Nanobody design against a clostridial L-rhamnose mutarotase

The target is L-rhamnose mutarotase from Clostridia.

Target sequence: MERVAFRLKLRPGKKEEYKKMHDEIWPEMLAVLAEAKISNYTIWCSGDDLFGYYEVPDRNHSNRVLASSPVIARWNEVMANIYYPDIDPETGTVREMELMFKYNLTE

Starting nanobody, numbered sequentially along the chain: QVQLQESGGGLVQPGGSLRLSCAASGFTFSLYAMGWFRQAPGKEREFVAASTSSVDYTNYADSVKGRFTISTDNAKNTVYLQMNSLNSGDTAVYYCAAQSPLVGVPLSEELANYWGQGTQVTVSS

Here is the predicted structure of the unmutated complex.
Amino acid sequence: MERVAFRLKLRPGKKEEYKKMHDEIWPEMLAVLAEAKISNYTIWCSGDDLFGYYEVPDRNHSNRVLASSPVIARWNEVMANIYYPDIDPETGTVREMELMFKYNLTE
Amino acid sequence: QVQLQESGGGLVQPGGSLRLSCAASGFTFSLYAMGWFRQAPGKEREFVAASTSSVDYTNYADSVKGRFTISTDNAKNTVYLQMNSLNSGDTAVYYCAAQSPLVGVPLSEELANYWGQGTQVTVSS
Repeated sequence: MERVAFRLKLRPGKKEEYKKMHDEIWPEMLAVLAEAKISNYTIWCSGDDLFGYYEVPDRNHSNRVLASSPVIARWNEVMANIYYPDIDPETGTVREMELMFKYNLTE
Repeated sequence: QVQLQESGGGLVQPGGSLRLSCAASGFTFSLYAMGWFRQAPGKEREFVAASTSSVDYTNYADSVKGRFTISTDNAKNTVYLQMNSLNSGDTAVYYCAAQSPLVGVPLSEELANYWGQGTQVTVSS
């Protein structure tokens, strides 16, 4: 099981809208997450910072599903006024965080 | 409809310069990593350069470092490739590509969301 932790930024004043979009998430977005085999997906907020975590059996598979999905493309365009990726200037991609501790997870 | 349209290719002498342009539409340009790949006859397509305009991130293939410069103009939704000190090894079709930076992998041929149709660059003596 691969574990992904990443950072995003809220645009100013957009926290409630961000929460509402996820509370009312499109059914087809849930279908894409299932196709990607994403599990245990949580997103946390502190101020304007967002922190996401999810698990996948195979990051190459999930990346291909997400990259090729027209649903994800539509979601990204709708969400562009609400948040933006916290881009790592060394990689040019969303900031991922290193796993610093793992305690045995229940099945 | 997403479109990437390359222009600026042509014939140039060794040591010469060209500037390629790629005009983008149908997506939020400033949120994507933009870049260039090239394919010489009988070769696989290879990475040339990438830029993520929201930060000062650029990356170049070793074979073009110091000779090529990638840049973007967010107001025109355009990415550029300035090619200097051209040699015969730079002869290829050059393709513009776009990839969402939300995938934690840099721009790659495998994960690029959108591709242009290509523009030919020929370096001949």

All structures and effects on binding described here are computed predictions, not laboratory measurements.

1. The first variant combines Y57K in CDR2 with L102V in CDR3, and ranks far lower than the starting design, which remains the baseline. In that design, binder Y57 lies against the target loop E90, T91 and G92 and hydrogen-bonds to the T91 backbone, while binder L102 rests on target P85. The variant cannot be placed reliably on the target, so its contacts are unknown, and neither substitution can be blamed alone.

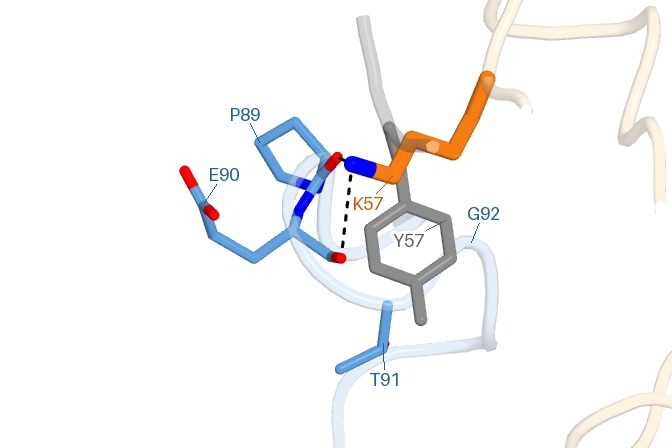
Y57K is shown near target P89, E90, T91 and G92, with the old side chain gray, the new one orange and target residues blue. Dashes in these pictures mark polar contacts in a single prediction; only those that persist from model to model count as bonds in the text.

2. With Y57D and the CDR3 substitution V105L, predicted affinity falls steeply, and both are dropped. Aspartate puts a short, acidic side chain where the tyrosine ring meets target E90, itself acidic. Binder V105 only grazes target N63 and T93 in the baseline. Again no dependable binding geometry emerges. Losing Y57 is the common thread so far, although the larger side chain at 105 may also contribute.

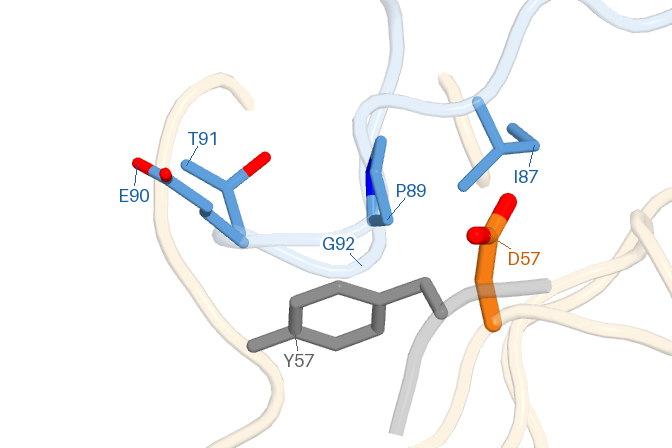
Y57D is shown with target I87, P89, E90, T91 and G92.

3. L31I, in CDR1, leaves predicted affinity about level and is not adopted. The leucine sits against target A80, whereas isoleucine only brushes target R11, A80 and P85. Elsewhere, binder P106 picks up target T93. Close packing against A80 therefore seems either to matter little or to be easily offset.

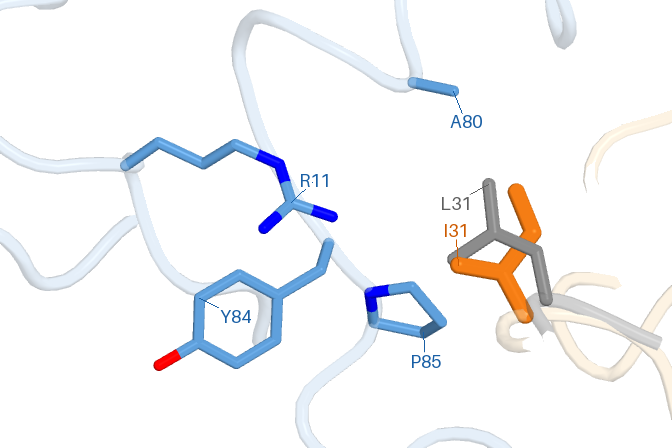
L31I appears beside target R11, A80, Y84 and P85.

4. Pairing Y57S with L102S gives a far poorer predicted binder, so the baseline stands. Small polar side chains replace both the ring along target E90 to G92 and the leucine on target P85. Removing so much nonpolar surface is a plausible cause, but the variant's position on the target is too uncertain to confirm it.

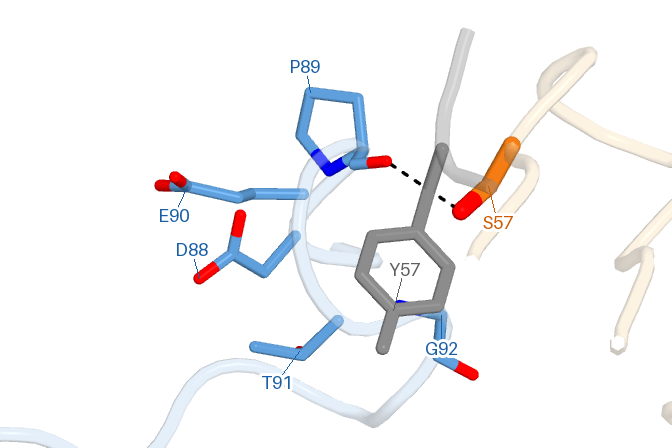
Y57S is shown with target D88, P89, E90, T91 and G92.

5. V103E, in CDR3, scores far below the baseline and is discarded. The valine makes only glancing contact with target N63, and the glutamate variant has no trustworthy pose, so the contacts do not explain the size of the loss. One possibility is that a charge here would have to shed water without finding a suitable partner.

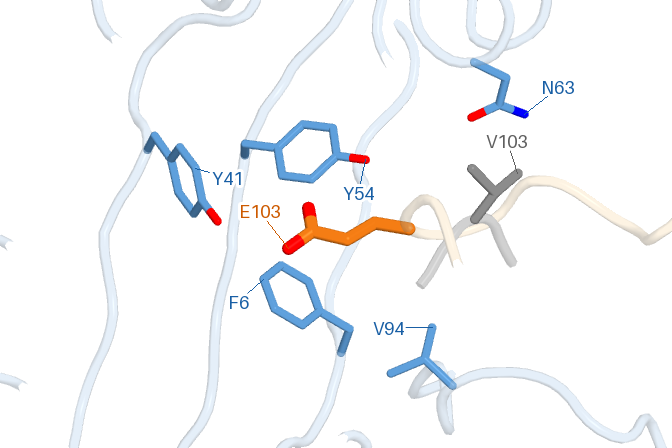
V103E is laid onto the baseline's pose, with target F6, Y41, Y54, N63 and V94.

6. P101I, in CDR3, ranks about the same as the baseline, which keeps its proline. That proline contacts target I87 and T93, and isoleucine contacts target P85 and I87. Both form a backbone-to-backbone hydrogen bond with target V94. Binder L31 also trades target A80 for N76 and P85, and binder L102 gains target N76. Position 101 appears to accept another nonpolar side chain with its main-chain pairing intact.

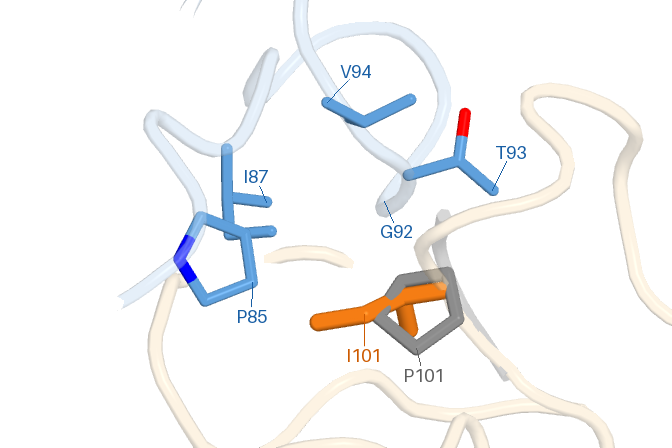
P101I appears among target P85, I87, G92, T93 and V94.

7. With N113F, in CDR3, predicted affinity rises, and this variant becomes the baseline. Asparagine offers a hydrogen bond to the backbone of target A67. Phenylalanine gives that up and spreads across target S68, S69, P70 and A73, while binder V103 gains contact with A67. These small side chains and the proline probably offer a good seat for a flat ring, and covering them may be worth more than a hydrogen bond for which water competes.

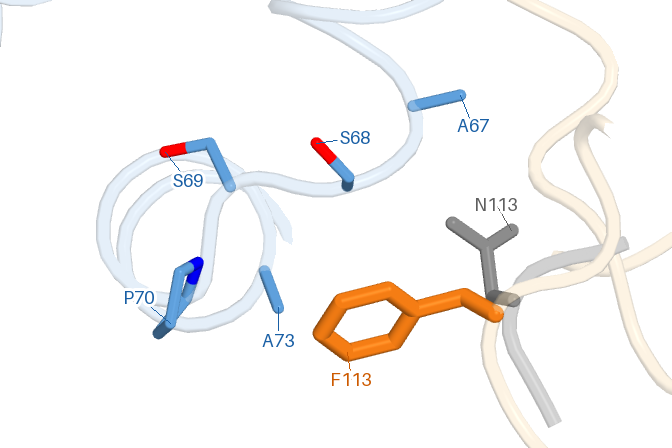
N113F is shown with target A67, S68, S69, P70 and A73.

8. V103K is predicted to bind worse than the new baseline and is not kept. Valine lies against target N63 and A67, whereas lysine reaches target V4, F6 and V94, and a backbone hydrogen bond links it to target R59. The surrounding CDR3 contacts rearrange: the main-chain pairing with target V94 passes from binder P101 to L102 and G104, and L102 leaves target P85 for N63. Binder Y57 also loses target P89. The new contacts apparently do not repay this disruption, and charges of both signs have now fared worse than valine at 103.

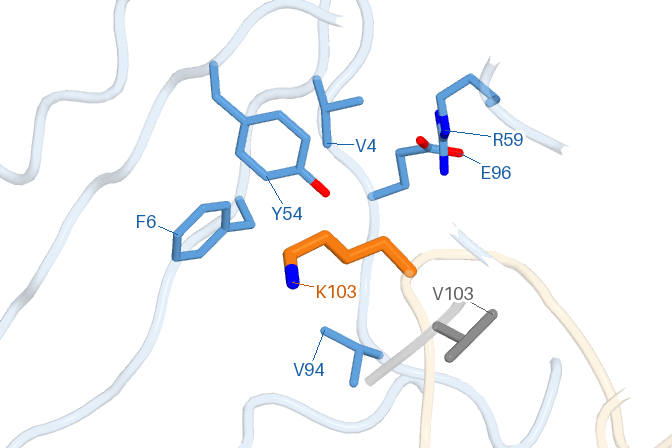
V103K is shown with the baseline binder laid onto the variant's pose, near target V4, F6, Y54, R59, V94 and E96.

9. Y57L on its own ranks far lower, and the tyrosine stays. In the baseline it runs along target P89, E90, T91 and G92 and hydrogen-bonds to the T91 backbone. Leucine retains only P89, and binder F113 loses target S69. This single substitution isolates the importance of position 57. Hydrophobicity alone seems insufficient, and the target loop probably favors the reach, flat face and hydroxyl of tyrosine, although their shares cannot be separated.

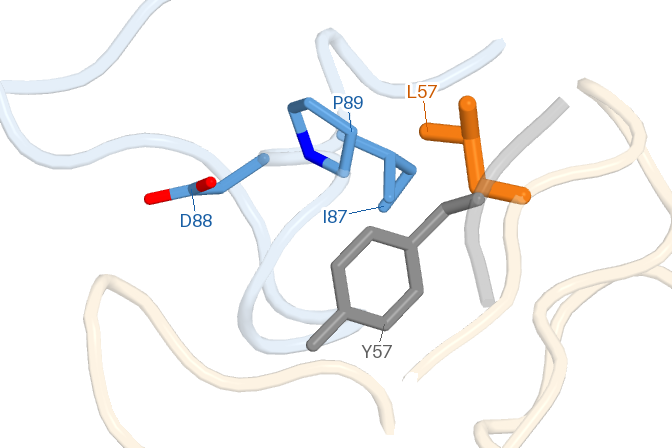
Y57L is shown with the baseline binder laid onto the variant's pose, near target I87, D88 and P89.

10. L102Y makes a better predicted binder and joins N113F in the baseline. Where leucine meets only target P85, tyrosine fits among target L8, N76, Y83, Y84 and P85. Binder P101 also gains target P85, while binder Y57 loses target P89. The likely reason for the improvement is that the larger ring fills a partly aromatic, partly polar recess that leucine leaves underused.

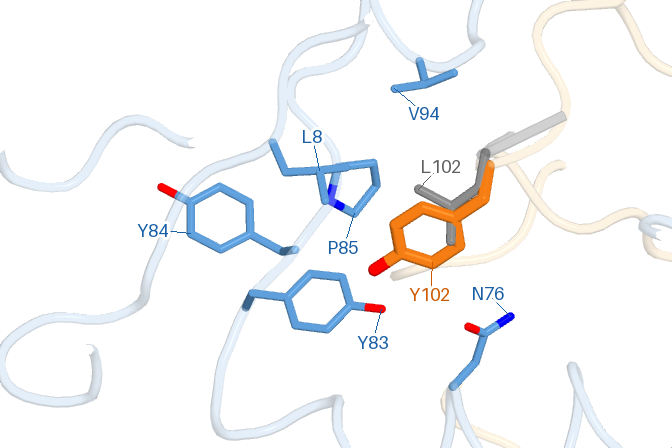
L102Y appears among target L8, N76, Y83, Y84, P85 and V94.

11. L31Y scores below the baseline, so leucine is retained. The tyrosine gives up the contact with target A80 and lies against target Y84 and P85. Binder Y102 already touches both, so a second ring may crowd that patch or add little to it, though the contacts alone do not settle the cause.

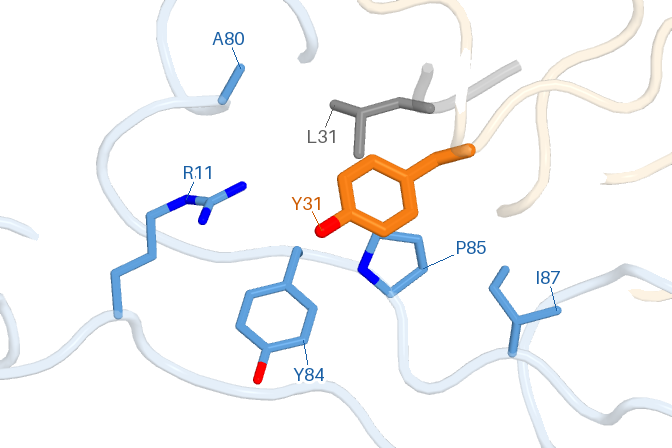
L31Y is shown with target R11, A80, Y84, P85 and I87.

12. When T28I in CDR1 is combined with V55I in CDR2, predicted affinity falls, and the baseline is unchanged. Binder T28 hydrogen-bonds to target E77 through both backbone and side chain. Isoleucine, which has no hydroxyl, loses these bonds and leans on target A80 instead. At binder position 55, either residue contacts target I87 and P89. Farther away, binder F113 loses target S69 and P70. The missing polar link is a likely cause, but this pair alone cannot establish it.

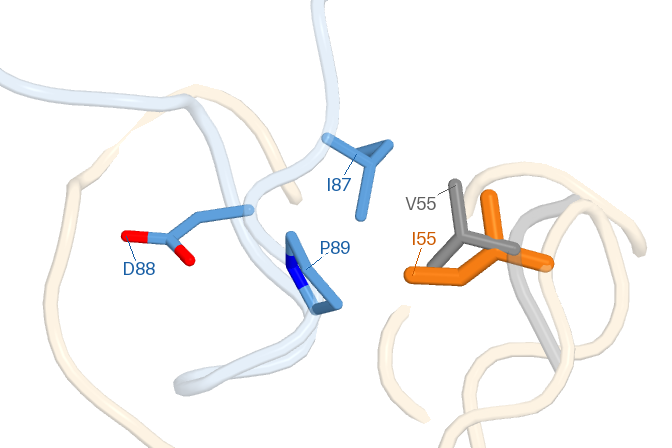
V55I, one of the paired substitutions, is shown with target I87, D88 and P89.

13. V55I alone scores level with the baseline and is not carried forward. Isoleucine keeps the valine's contacts with target I87 and P89, while binder T52 gains I87 and binder Y57 regains P89, to no evident benefit. This points to T28I as the source of the previous loss and supports a role for the hydrogen bonds to target E77.

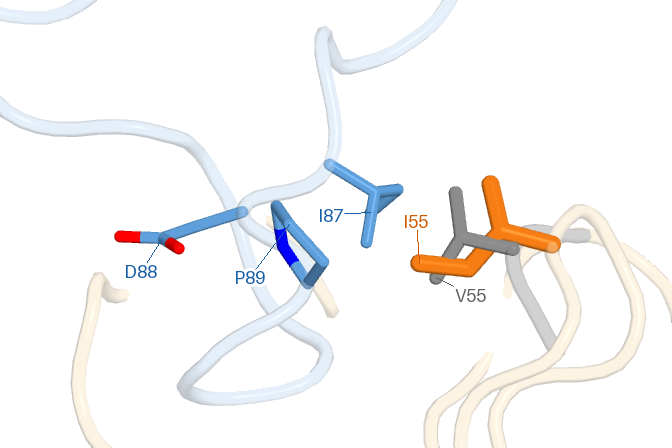
V55I appears beside target I87, D88 and P89.

14. The variant with P101V and G104R, both in CDR3, ranks higher and becomes the baseline. Valine preserves the proline's contacts with target P85 and I87 and its main-chain bond to target V94. Glycine only skims target T93, V94 and E96, whereas arginine lies against target F6, V94 and E96. Its long chain suits the nonpolar pair and its charge may complement E96, although no salt bridge is predicted. Elsewhere, binder L31, T52 and Y102 gain target P85, I87 and V94 respectively, while Y102 loses target L8 and binder V103 loses target N63 and L66. Neither substitution is tested alone, so the credit belongs to the pair.

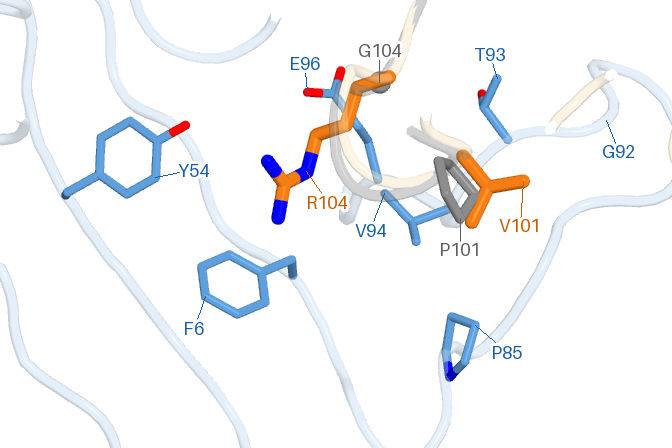
G104R and P101V are shown with target F6, Y54, P85, G92, T93, V94 and E96.

15. V55A is predicted to bind about as well as the baseline, which keeps valine. Alanine lets go of target I87 and P89 and finds no consistent partner, and binder T52 loses both target I87 and its hydrogen bond to the target G92 backbone. Meanwhile, binder L31 gains target N76 and E77, and binder Y102 regains target L8. Either the lost contacts contribute little or the gains compensate for them.

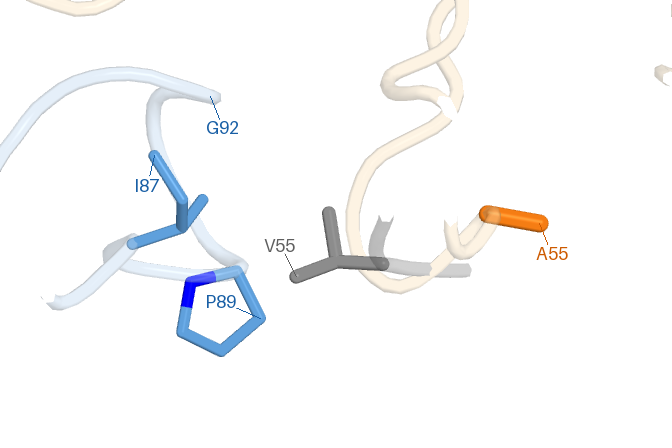
V55A appears beside target I87, P89 and G92.

16. Y102L, a return to the starting residue, gives a poorer predicted binder and is not adopted. Leucine keeps the tyrosine's contacts with target N76, P85 and V94 but does not reach target Y83. Binder T52 also loses target I87, while binder L31 and V103 gain target N76 and N63 respectively. Tyrosine is thus preferred in two backgrounds, and in both it touches Y83 where leucine does not, suggesting that this aromatic contact matters.

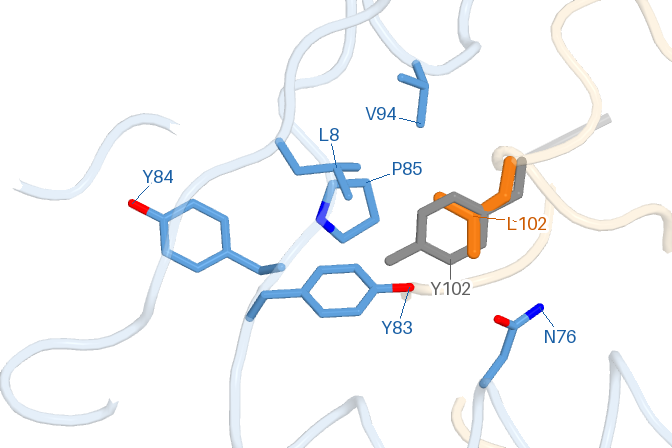
Y102L is shown with target L8, N76, Y83, Y84, P85 and V94.

The best design overall carries P101V, L102Y, G104R and N113F, all in CDR3. It ranks far higher than the starting nanobody, and its interface is predicted with confidence.

Final sequence: QVQLQESGGGLVQPGGSLRLSCAASGFTFSLYAMGWFRQAPGKEREFVAASTSSVDYTNYADSVKGRFTISTDNAKNTVYLQMNSLNSGDTAVYYCAAQSVYVRVPLSEELAFYWGQGTQVTVSS

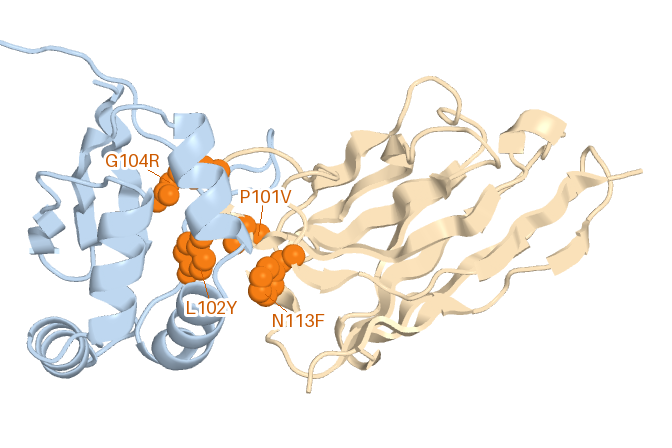
The whole final complex is shown with the target pale blue, the binder pale orange and side chains that differ from the start as orange spheres.

Against this target, the predictions favor aromatic side chains at three binder positions: tyrosine at 57 along the target's E90 to G92 loop, tyrosine at 102 beside target N76, Y83 and P85, and phenylalanine at 113 across target S68, S69, P70 and A73. They also favor threonine at 28 for hydrogen bonding to target E77, and a nonpolar residue at 101 whose backbone pairs with target V94. Valine there does well together with arginine at 104, which covers target F6, V94 and E96. Binder E110 forms a salt bridge with target R64, binder L111 contacts target R64 and A67, and binder T52 hydrogen-bonds to target G92, but these positions are never varied, so their value is untested.

Binder position 55 is forgiving, with alanine, valine and isoleucine ranking alike, and position 31 accepts leucine or isoleucine. The predictions argue against replacing Y57, shrinking Y102 to leucine, giving up the polar contact at 28, or exchanging V103 for a charged residue. They also disfavor tyrosine at 31, which suggests that an added ring helps most where it reaches target surface the binder does not already cover.